# Design review: a nanobody against a DUF721 domain-containing protein

The target, a DUF721 domain-containing protein from a Marinimicrobia bacterium: MSDYLKGTNFKKIKAAINISTAWKNIVGKTIAKNTEIQNFKNGKVTVKTVNPIWRNELIFQKEDLLNRLKKEEPELNIKEIEFR

The starting binder, a nanobody (VHH): DVQLVESGGGLVQAGGSLRLSCAASGFTSGPYVYYWGRQAPGKGREWVSGISSSDGSTAYASSVKGRFTISRDNAKNTLYLQMNNLKPEDTALYYCVKVIIELLPGGEVWLLKVYWGQGTQVTVSS

Numbering runs sequentially along each chain and follows no antibody scheme. Nothing here has been measured: all structures, contacts and effects on binding are computed predictions.

## The site

The target offers a helical face bearing the hydrophobic Phe10, Ile13, Ala16 and Ile17, a strand that includes Glu36, Gln38 and Lys41, and an N-terminal loop around Leu5.

In the starting model, the binder's CDR3 runs along the strand, forming backbone hydrogen bonds through Leu111 and Val114 and salt bridges through Glu108 and Lys113. Residues from all three CDRs meet the helical face, as do the framework's Arg45, Trp47 and Trp116. Each trial is compared with the parent sequence, meaning the best design up to that point.

## CDR3 against the helix and strand

In trial 1, Leu111 to Pro in the binder's CDR3 is predicted to disfavor binding. The leucine sits among target Ile13, Ala16, Ile17 and Gln38, and its backbone hydrogen-bonds to that of Gln38. With proline, the binder cannot be placed reliably. Proline has neither leucine's reach nor a backbone NH, so it may disturb both the hydrophobic fit and the strand pairing. Leu111 stays.

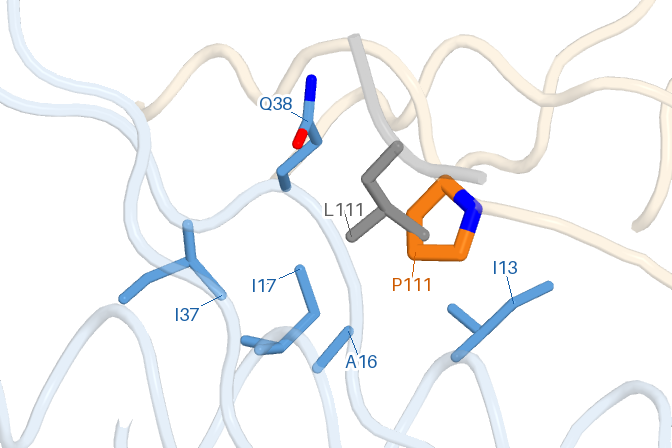
Binder Leu111 to Pro beside target Ile13, Ala16, Ile17 and Gln38, with the old side chain in gray, the new one in orange and target residues in blue. Dashes in these pictures mark polar contacts in a single prediction; the text follows the consensus of the predictions, so the two can differ.

In trial 2, Val99 to Ala in CDR3 leaves the binder's predicted hold on the target tighter. Both side chains rest against target Ile17, but the binder shifts. Its Arg45 trades a hydrogen bond to target Thr21 for a salt bridge with Glu72. Its Trp116 leaves target Ile17 to touch Ser20 and hydrogen-bond to Thr21, while its Trp110 loses target Thr46. The smaller side chain plausibly lets the framework settle better along the helix. Ala99 is carried forward.

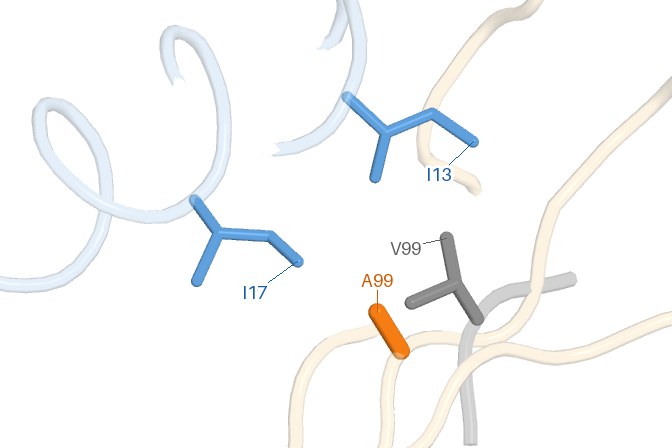
Binder Val99 to Ala, with target Ile13 and Ile17.

Trial 3 combines Tyr34 to Trp in CDR1 with Gly107 to Leu and Glu108 to Gln in CDR3, and in their presence modelled binding appears greatly diminished. In the parent sequence, Tyr34 has no consistent contact, Gly107 grazes target Asn9 and Lys12, and Glu108 forms a hydrogen bond to target Asn39 and a salt bridge with Lys41. The variant yields no dependable complex. Losing the charge or the glycine's flexibility could matter, but the three effects cannot be separated. None is kept.

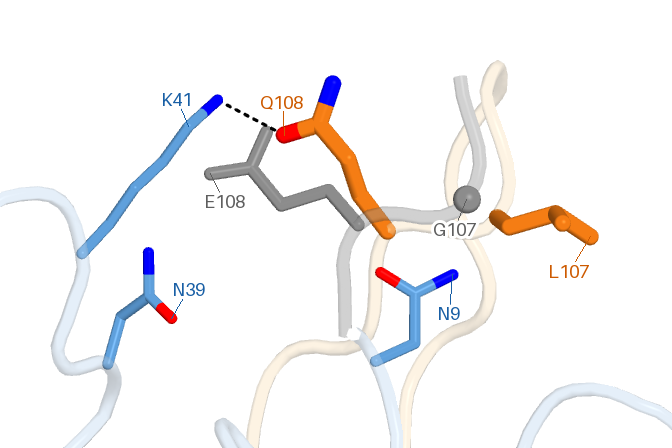
Binder Glu108 to Gln and Gly107 to Leu, with target Asn9, Asn39 and Lys41.

For trial 4, the mutations are Leu103 to Glu and Leu112 to Gln, both in CDR3, and the prediction is improved binding relative to the parent sequence. Position 103 has no stable contact before or after. Position 112 brushes target Glu36 and, as glutamine, Gln38 too, while binder Trp110 regains target Thr46. These small changes explain little, though polar residues may suit positions that bury so little against the target. Both mutations join the parent sequence.

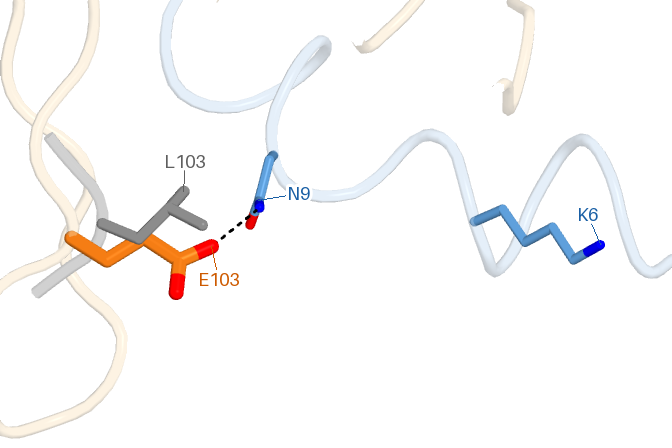
Binder Leu103 to Glu, with target Lys6 and Asn9.

In trial 5, the expected effect on affinity of Val114 to Ile in CDR3 is strongly detrimental. The backbone hydrogen bond to target Glu36 survives, but contacts change elsewhere. Binder Leu111 loses target Ile17, binder Trp116 moves from target Ser20 back to Ile17, and binder Arg45 loses its salt bridge with target Glu72. Binder Ala59 gains a contact with target Tyr4. Room at position 114 seems so limited that one extra carbon unsettles the interface. Val114 stays.

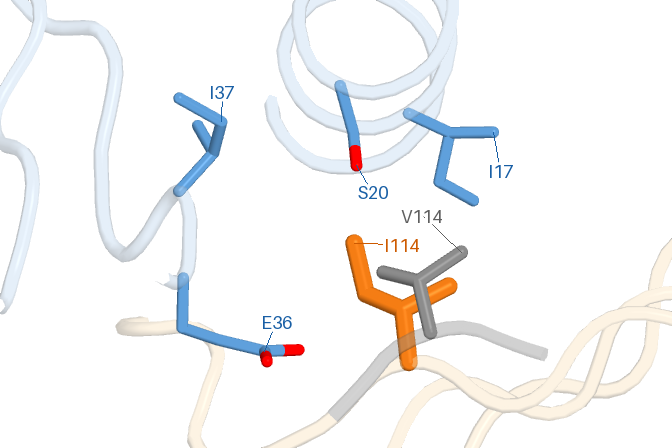
Binder Val114 to Ile, with target Ile17, Ser20, Glu36 and Ile37.

Trial 6 brings Gly50 to Val in CDR2 together with Glu108 to Tyr and Leu111 to Ser in CDR3, a set that the model says likely diminishes binding sharply. Beforehand, Gly50 lightly touches target Phe10, Glu108 pairs with target Lys41, and Leu111 spans helix and strand. Afterwards the binder's position is uncertain. Tyrosine cannot form the salt bridge and serine offers little hydrophobic surface, though no single mutation can be blamed. All three are dropped.

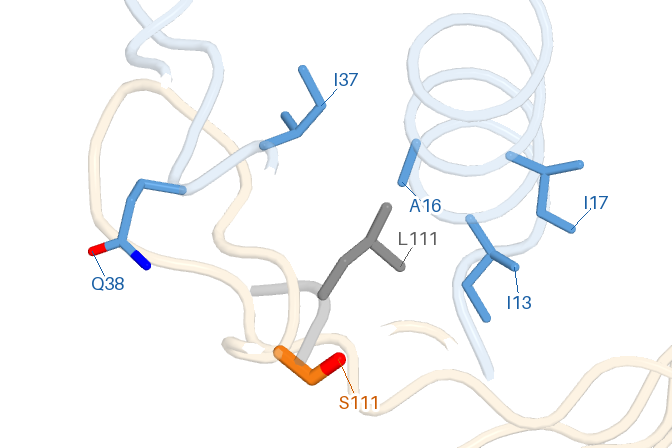
Binder Leu111 to Ser, with target Ile13, Ala16, Ile17 and Gln38.

In trial 7, Val114 to Phe in CDR3 is predicted to disfavor binding strongly. Valine bonds to target Glu36 through its backbone, and the phenylalanine variant has no trustworthy arrangement to compare with it. Together with the isoleucine result, this suggests that a larger side chain is hard to accommodate where the main chain lies so close to the target. The valine is retained.

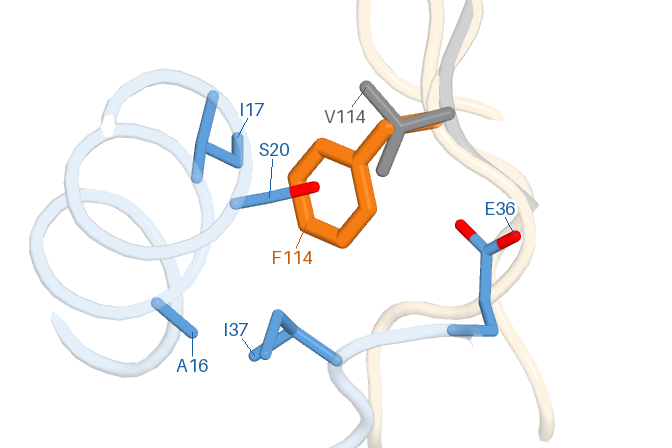
Binder Val114 to Phe, laid onto the pose of the parent sequence, with target Ala16, Ile17, Ser20, Glu36 and Ile37.

In trial 8, Leu111 to Tyr in CDR3 leaves the computed hold on the target far looser. Leucine contacts target Ile13, Ala16, Ile17 and Gln38, whereas the tyrosine variant finds no convincing placement. Unlike proline, tyrosine keeps the backbone NH, which implies that the side chain itself matters. A rigid ring with a hydroxyl probably fits this largely aliphatic patch poorly. The mutation is set aside.

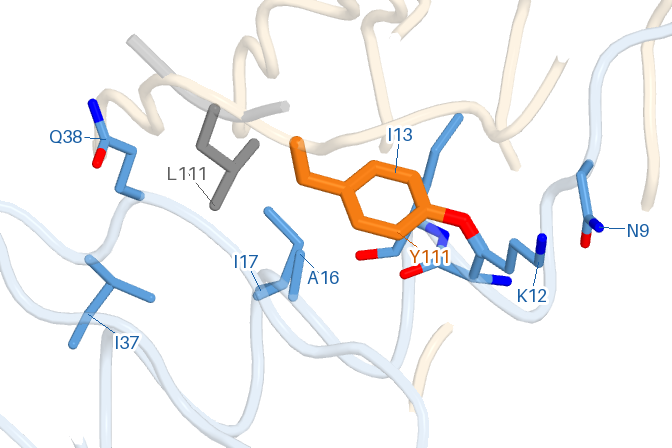
Binder Leu111 to Tyr, with target Lys12, Ile13, Ala16, Ile17 and Gln38.

Trial 9 pairs Tyr34 to Ile in CDR1 with Val109 to Trp in CDR3, and with both present, predicted binding appears much diminished. Tyr34 only skims target Phe10, while Val109 lies against target Ile13. The model cannot settle on a complex for the variant. Tryptophan may crowd the helix, but losing Tyr34 could also affect the nanobody's own structure. Neither mutation is kept.

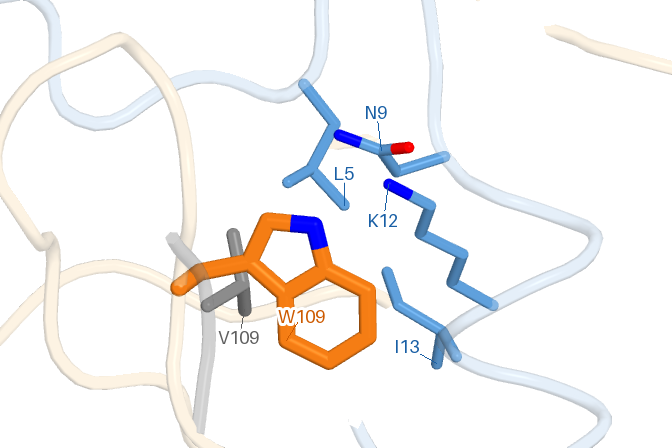
Binder Val109 to Trp, with target Leu5, Asn9, Lys12 and Ile13.

## CDR2 and the target's N-terminal region

For trial 10, the mutations are Gly50 to Ala, Ser54 to Asp and Ser57 to Asp, all in CDR2, and predicted binding is improved. Ala50 turns a marginal contact with target Phe10 into a packed one. Position 54, previously without a regular partner, reaches target Met1, and Asp57 forms a salt bridge with target Lys6, which serine simply rested against.

Binder Pro31 also gains target Tyr4, and binder Val33 and Ser52 gain target Leu5, although Val33 loses target Phe10 and binder Leu111 loses target Ile17. Fuller engagement of the N-terminal loop is a plausible reason for the gain. All three mutations are carried forward.

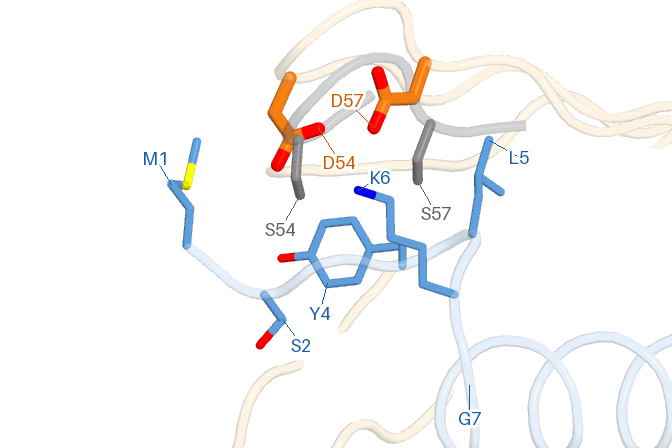
Binder Ser57 to Asp and Ser54 to Asp, with target Met1, Tyr4, Leu5 and Lys6.

In trial 11, the expected effect on affinity of Ala50 to Gly with Asp54 to Ser is strongly detrimental. Gly50 scarcely reaches target Phe10, and position 54 exchanges target Met1 for a hydrogen bond to Asn9. The binder shifts, bringing its Val33 and Tyr35 onto target Phe10 and its Trp47 onto target Leu5, while its Pro31, Val33 and Ser52 lose their new loop contacts. Because Asp57 remains, it seems insufficient alone to explain the previous gain. Ala50, Asp54 or both appear to matter, and both stay.

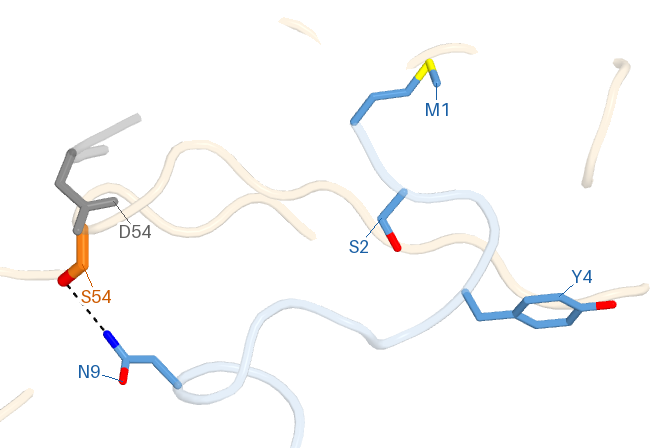
Binder Asp54 to Ser, with target Met1, Ser2, Tyr4 and Asn9.

## The salt bridges and the strand edge

Trial 12 joins Asp57 to Gln in CDR2 with Leu111 to Asn in CDR3, which according to the model likely diminishes binding greatly. In the parent sequence, Asp57 pairs with target Lys6, and Leu111 contacts target Ala16 and Gln38. The variant's contacts are too uncertain to read. It gives up a charge and puts a polar amide at a hydrophobic position. Earlier trials make Leu111 the natural suspect, but this one does not isolate it. Both mutations are dropped.

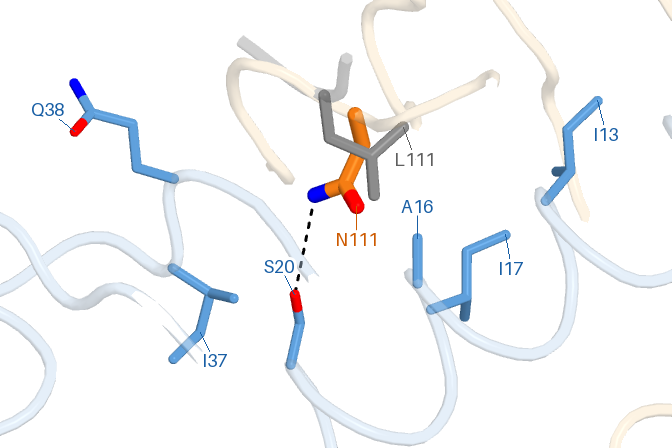
Binder Leu111 to Asn, with target Ile13, Ala16, Ile17 and Gln38.

In trial 13, Lys113 to Pro in CDR3 is predicted to disfavor binding heavily. The lysine lies along target Glu36 and forms a salt bridge with it, while the proline variant gives no credible docking. Proline removes the positive charge and constrains the backbone between two hydrogen-bonded binder residues, Leu111 and Val114. Either effect could account for the loss. Lys113 stays.

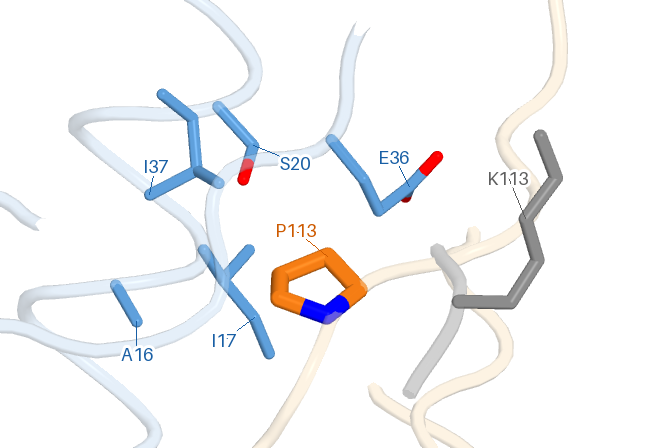
Binder Lys113 to Pro, laid onto the pose of the parent sequence, with target Ser20, Glu36 and Ile37.

## The surface around target Tyr4 and Leu5

In trial 14, Ile51 to Leu in CDR2 leaves the modelled hold on the target tighter. Either residue makes only glancing contact with target Leu5, and no contacts change elsewhere, so the interface does not explain the result. A subtle adjustment within the nanobody is possible. Leu51 enters the parent sequence.

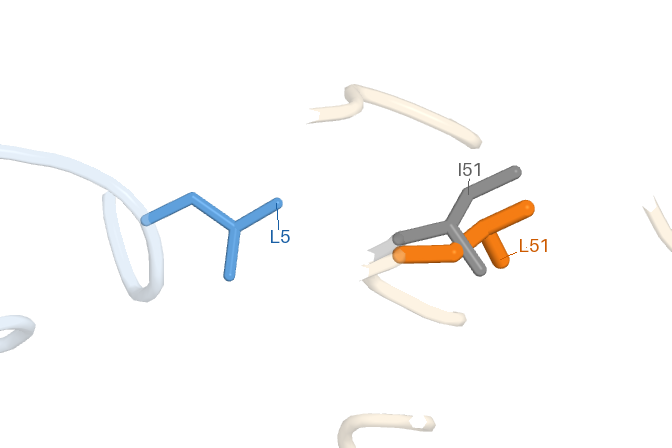
Binder Ile51 to Leu, with target Leu5.

In trial 15, with Ser52 to Ile in CDR2, predicted binding appears greatly diminished. Serine touches target Leu5, and isoleucine reaches both Tyr4 and Leu5. However, binder Val33 loses those same two residues, and binder Ala59 loses Leu5. Binder Glu108 gains a hydrogen bond to target Asn39. The bulkier side chain seems to win its contact by holding the target's loop away from neighboring binder residues. Ser52 is retained.

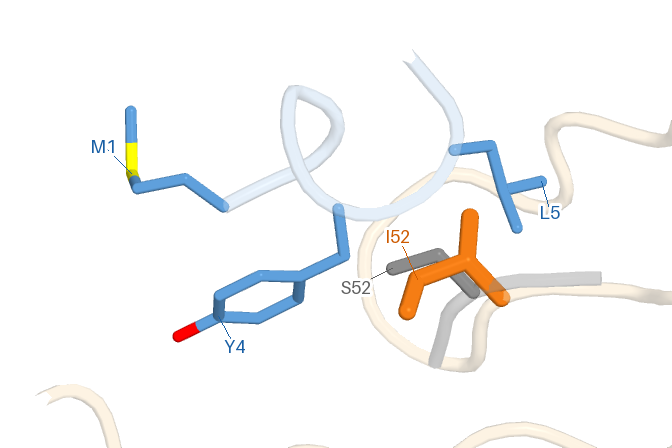
Binder Ser52 to Ile, with target Met1, Tyr4 and Leu5.

For trial 16, the mutations are Pro31 to Phe in CDR1, Ser52 to Asn in CDR2 and Val109 to Ile in CDR3, and predicted binding is much weakened. Position 31 loses target Tyr4, and position 52 trades target Leu5 for a faint contact with Phe10. Position 109 keeps target Ile13 but loses Tyr4, Asn9 and a backbone hydrogen bond to Lys12.

Binder Val33 also leaves target Tyr4 and Leu5, and binder Trp47 leaves target Phe10, while binder Glu108 again bonds to target Asn39. Release of the N-terminal loop is the likely cost, and the set is discarded.

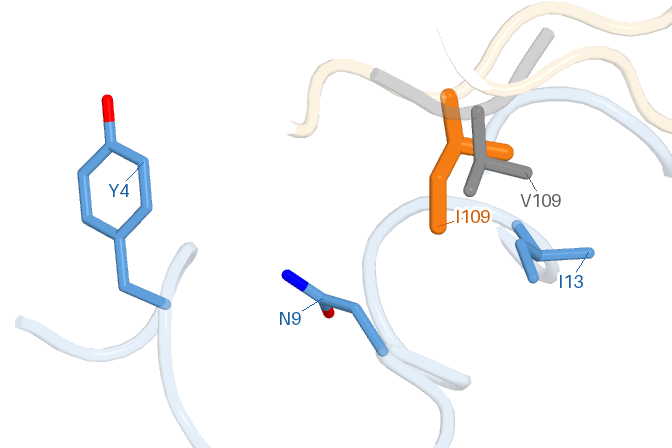
Binder Val109 to Ile, with target Tyr4, Asn9 and Ile13.

In trial 17, the expected effect on affinity of Pro31 to Phe alone is detrimental. Phenylalanine keeps proline's contact with target Tyr4 and adds Met1, so the contacts do not explain the decline. Proline may help set the shape of CDR1. The loss is smaller than in trial 16, suggesting that one or both of the other mutations there added to it. Pro31 stays.

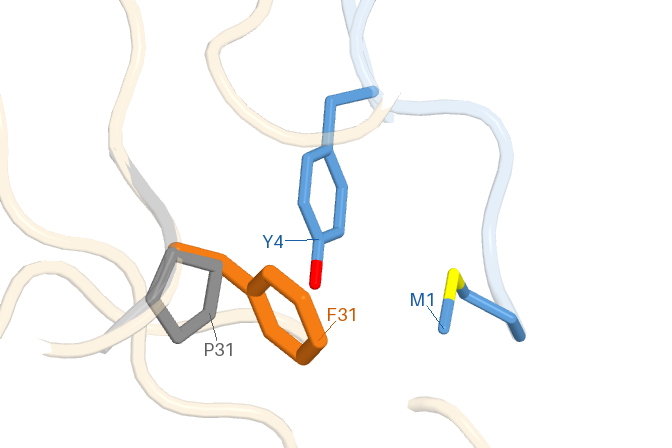
Binder Pro31 to Phe, with target Met1 and Tyr4.

## The whole interface

The best design is that of trial 14, which has a confidently modelled interface and is predicted to bind far better than the start. It carries Gly50 to Ala, Ile51 to Leu, Ser54 to Asp, Ser57 to Asp, Val99 to Ala, Leu103 to Glu and Leu112 to Gln.

Its sequence: DVQLVESGGGLVQAGGSLRLSCAASGFTSGPYVYYWGRQAPGKGREWVSALSSDDGDTAYASSVKGRFTISRDNAKNTLYLQMNNLKPEDTALYYCVKAIIEELPGGEVWLQKVYWGQGTQVTVSS

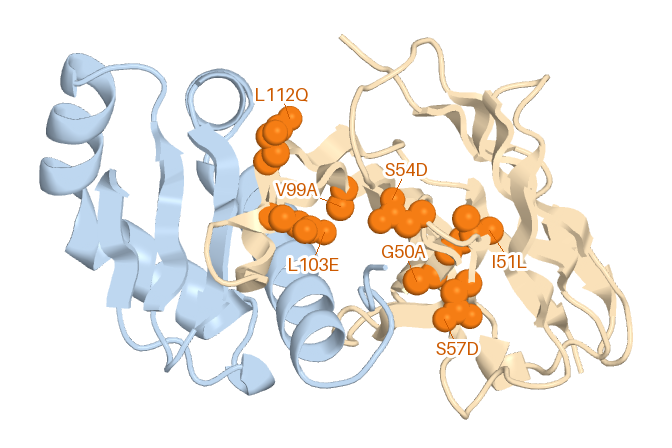
The final complex, with the target in pale blue, the binder in pale orange and the side chains that differ from the start as orange spheres.

Along the target's strand, the predictions favor a CDR3 that hydrogen-bonds through its backbone to Gln38 and Glu36, with an aliphatic leucine at binder position 111 and a compact valine at 114. The charges are complementary: binder Glu108 pairs with target Lys12 and Lys41, and binder Lys113 with target Glu36. Binder Trp110 covers target Gln38, Asn39, Thr46 and Arg84, although no trial varies it.

On the helix, they favor a small residue at binder position 99 against target Ile17. Binder Ala50 and Val109 supply compact hydrophobic contacts with target Phe10 and Ile13 respectively, though neither is tested alone. The framework's Arg45, Trp47 and Trp116, also unvaried, extend the interface over this face.

At target Tyr4 and Leu5, they favor the modest side chains of binder Pro31, Val33 and Ser52, with Leu51 nearby. Binder Glu103 hydrogen-bonds to Tyr4 in the final model. The case for binder Asp54 and Asp57 is less certain, since they arrive in a group and neither is among that model's main contacts.

The predictions argue against proline at binder positions 111 and 113, any tested replacement of Leu111, and added bulk at 31, 52 or 114. They also counsel against judging a larger side chain by its own new contacts, which can come at the expense of its neighbors.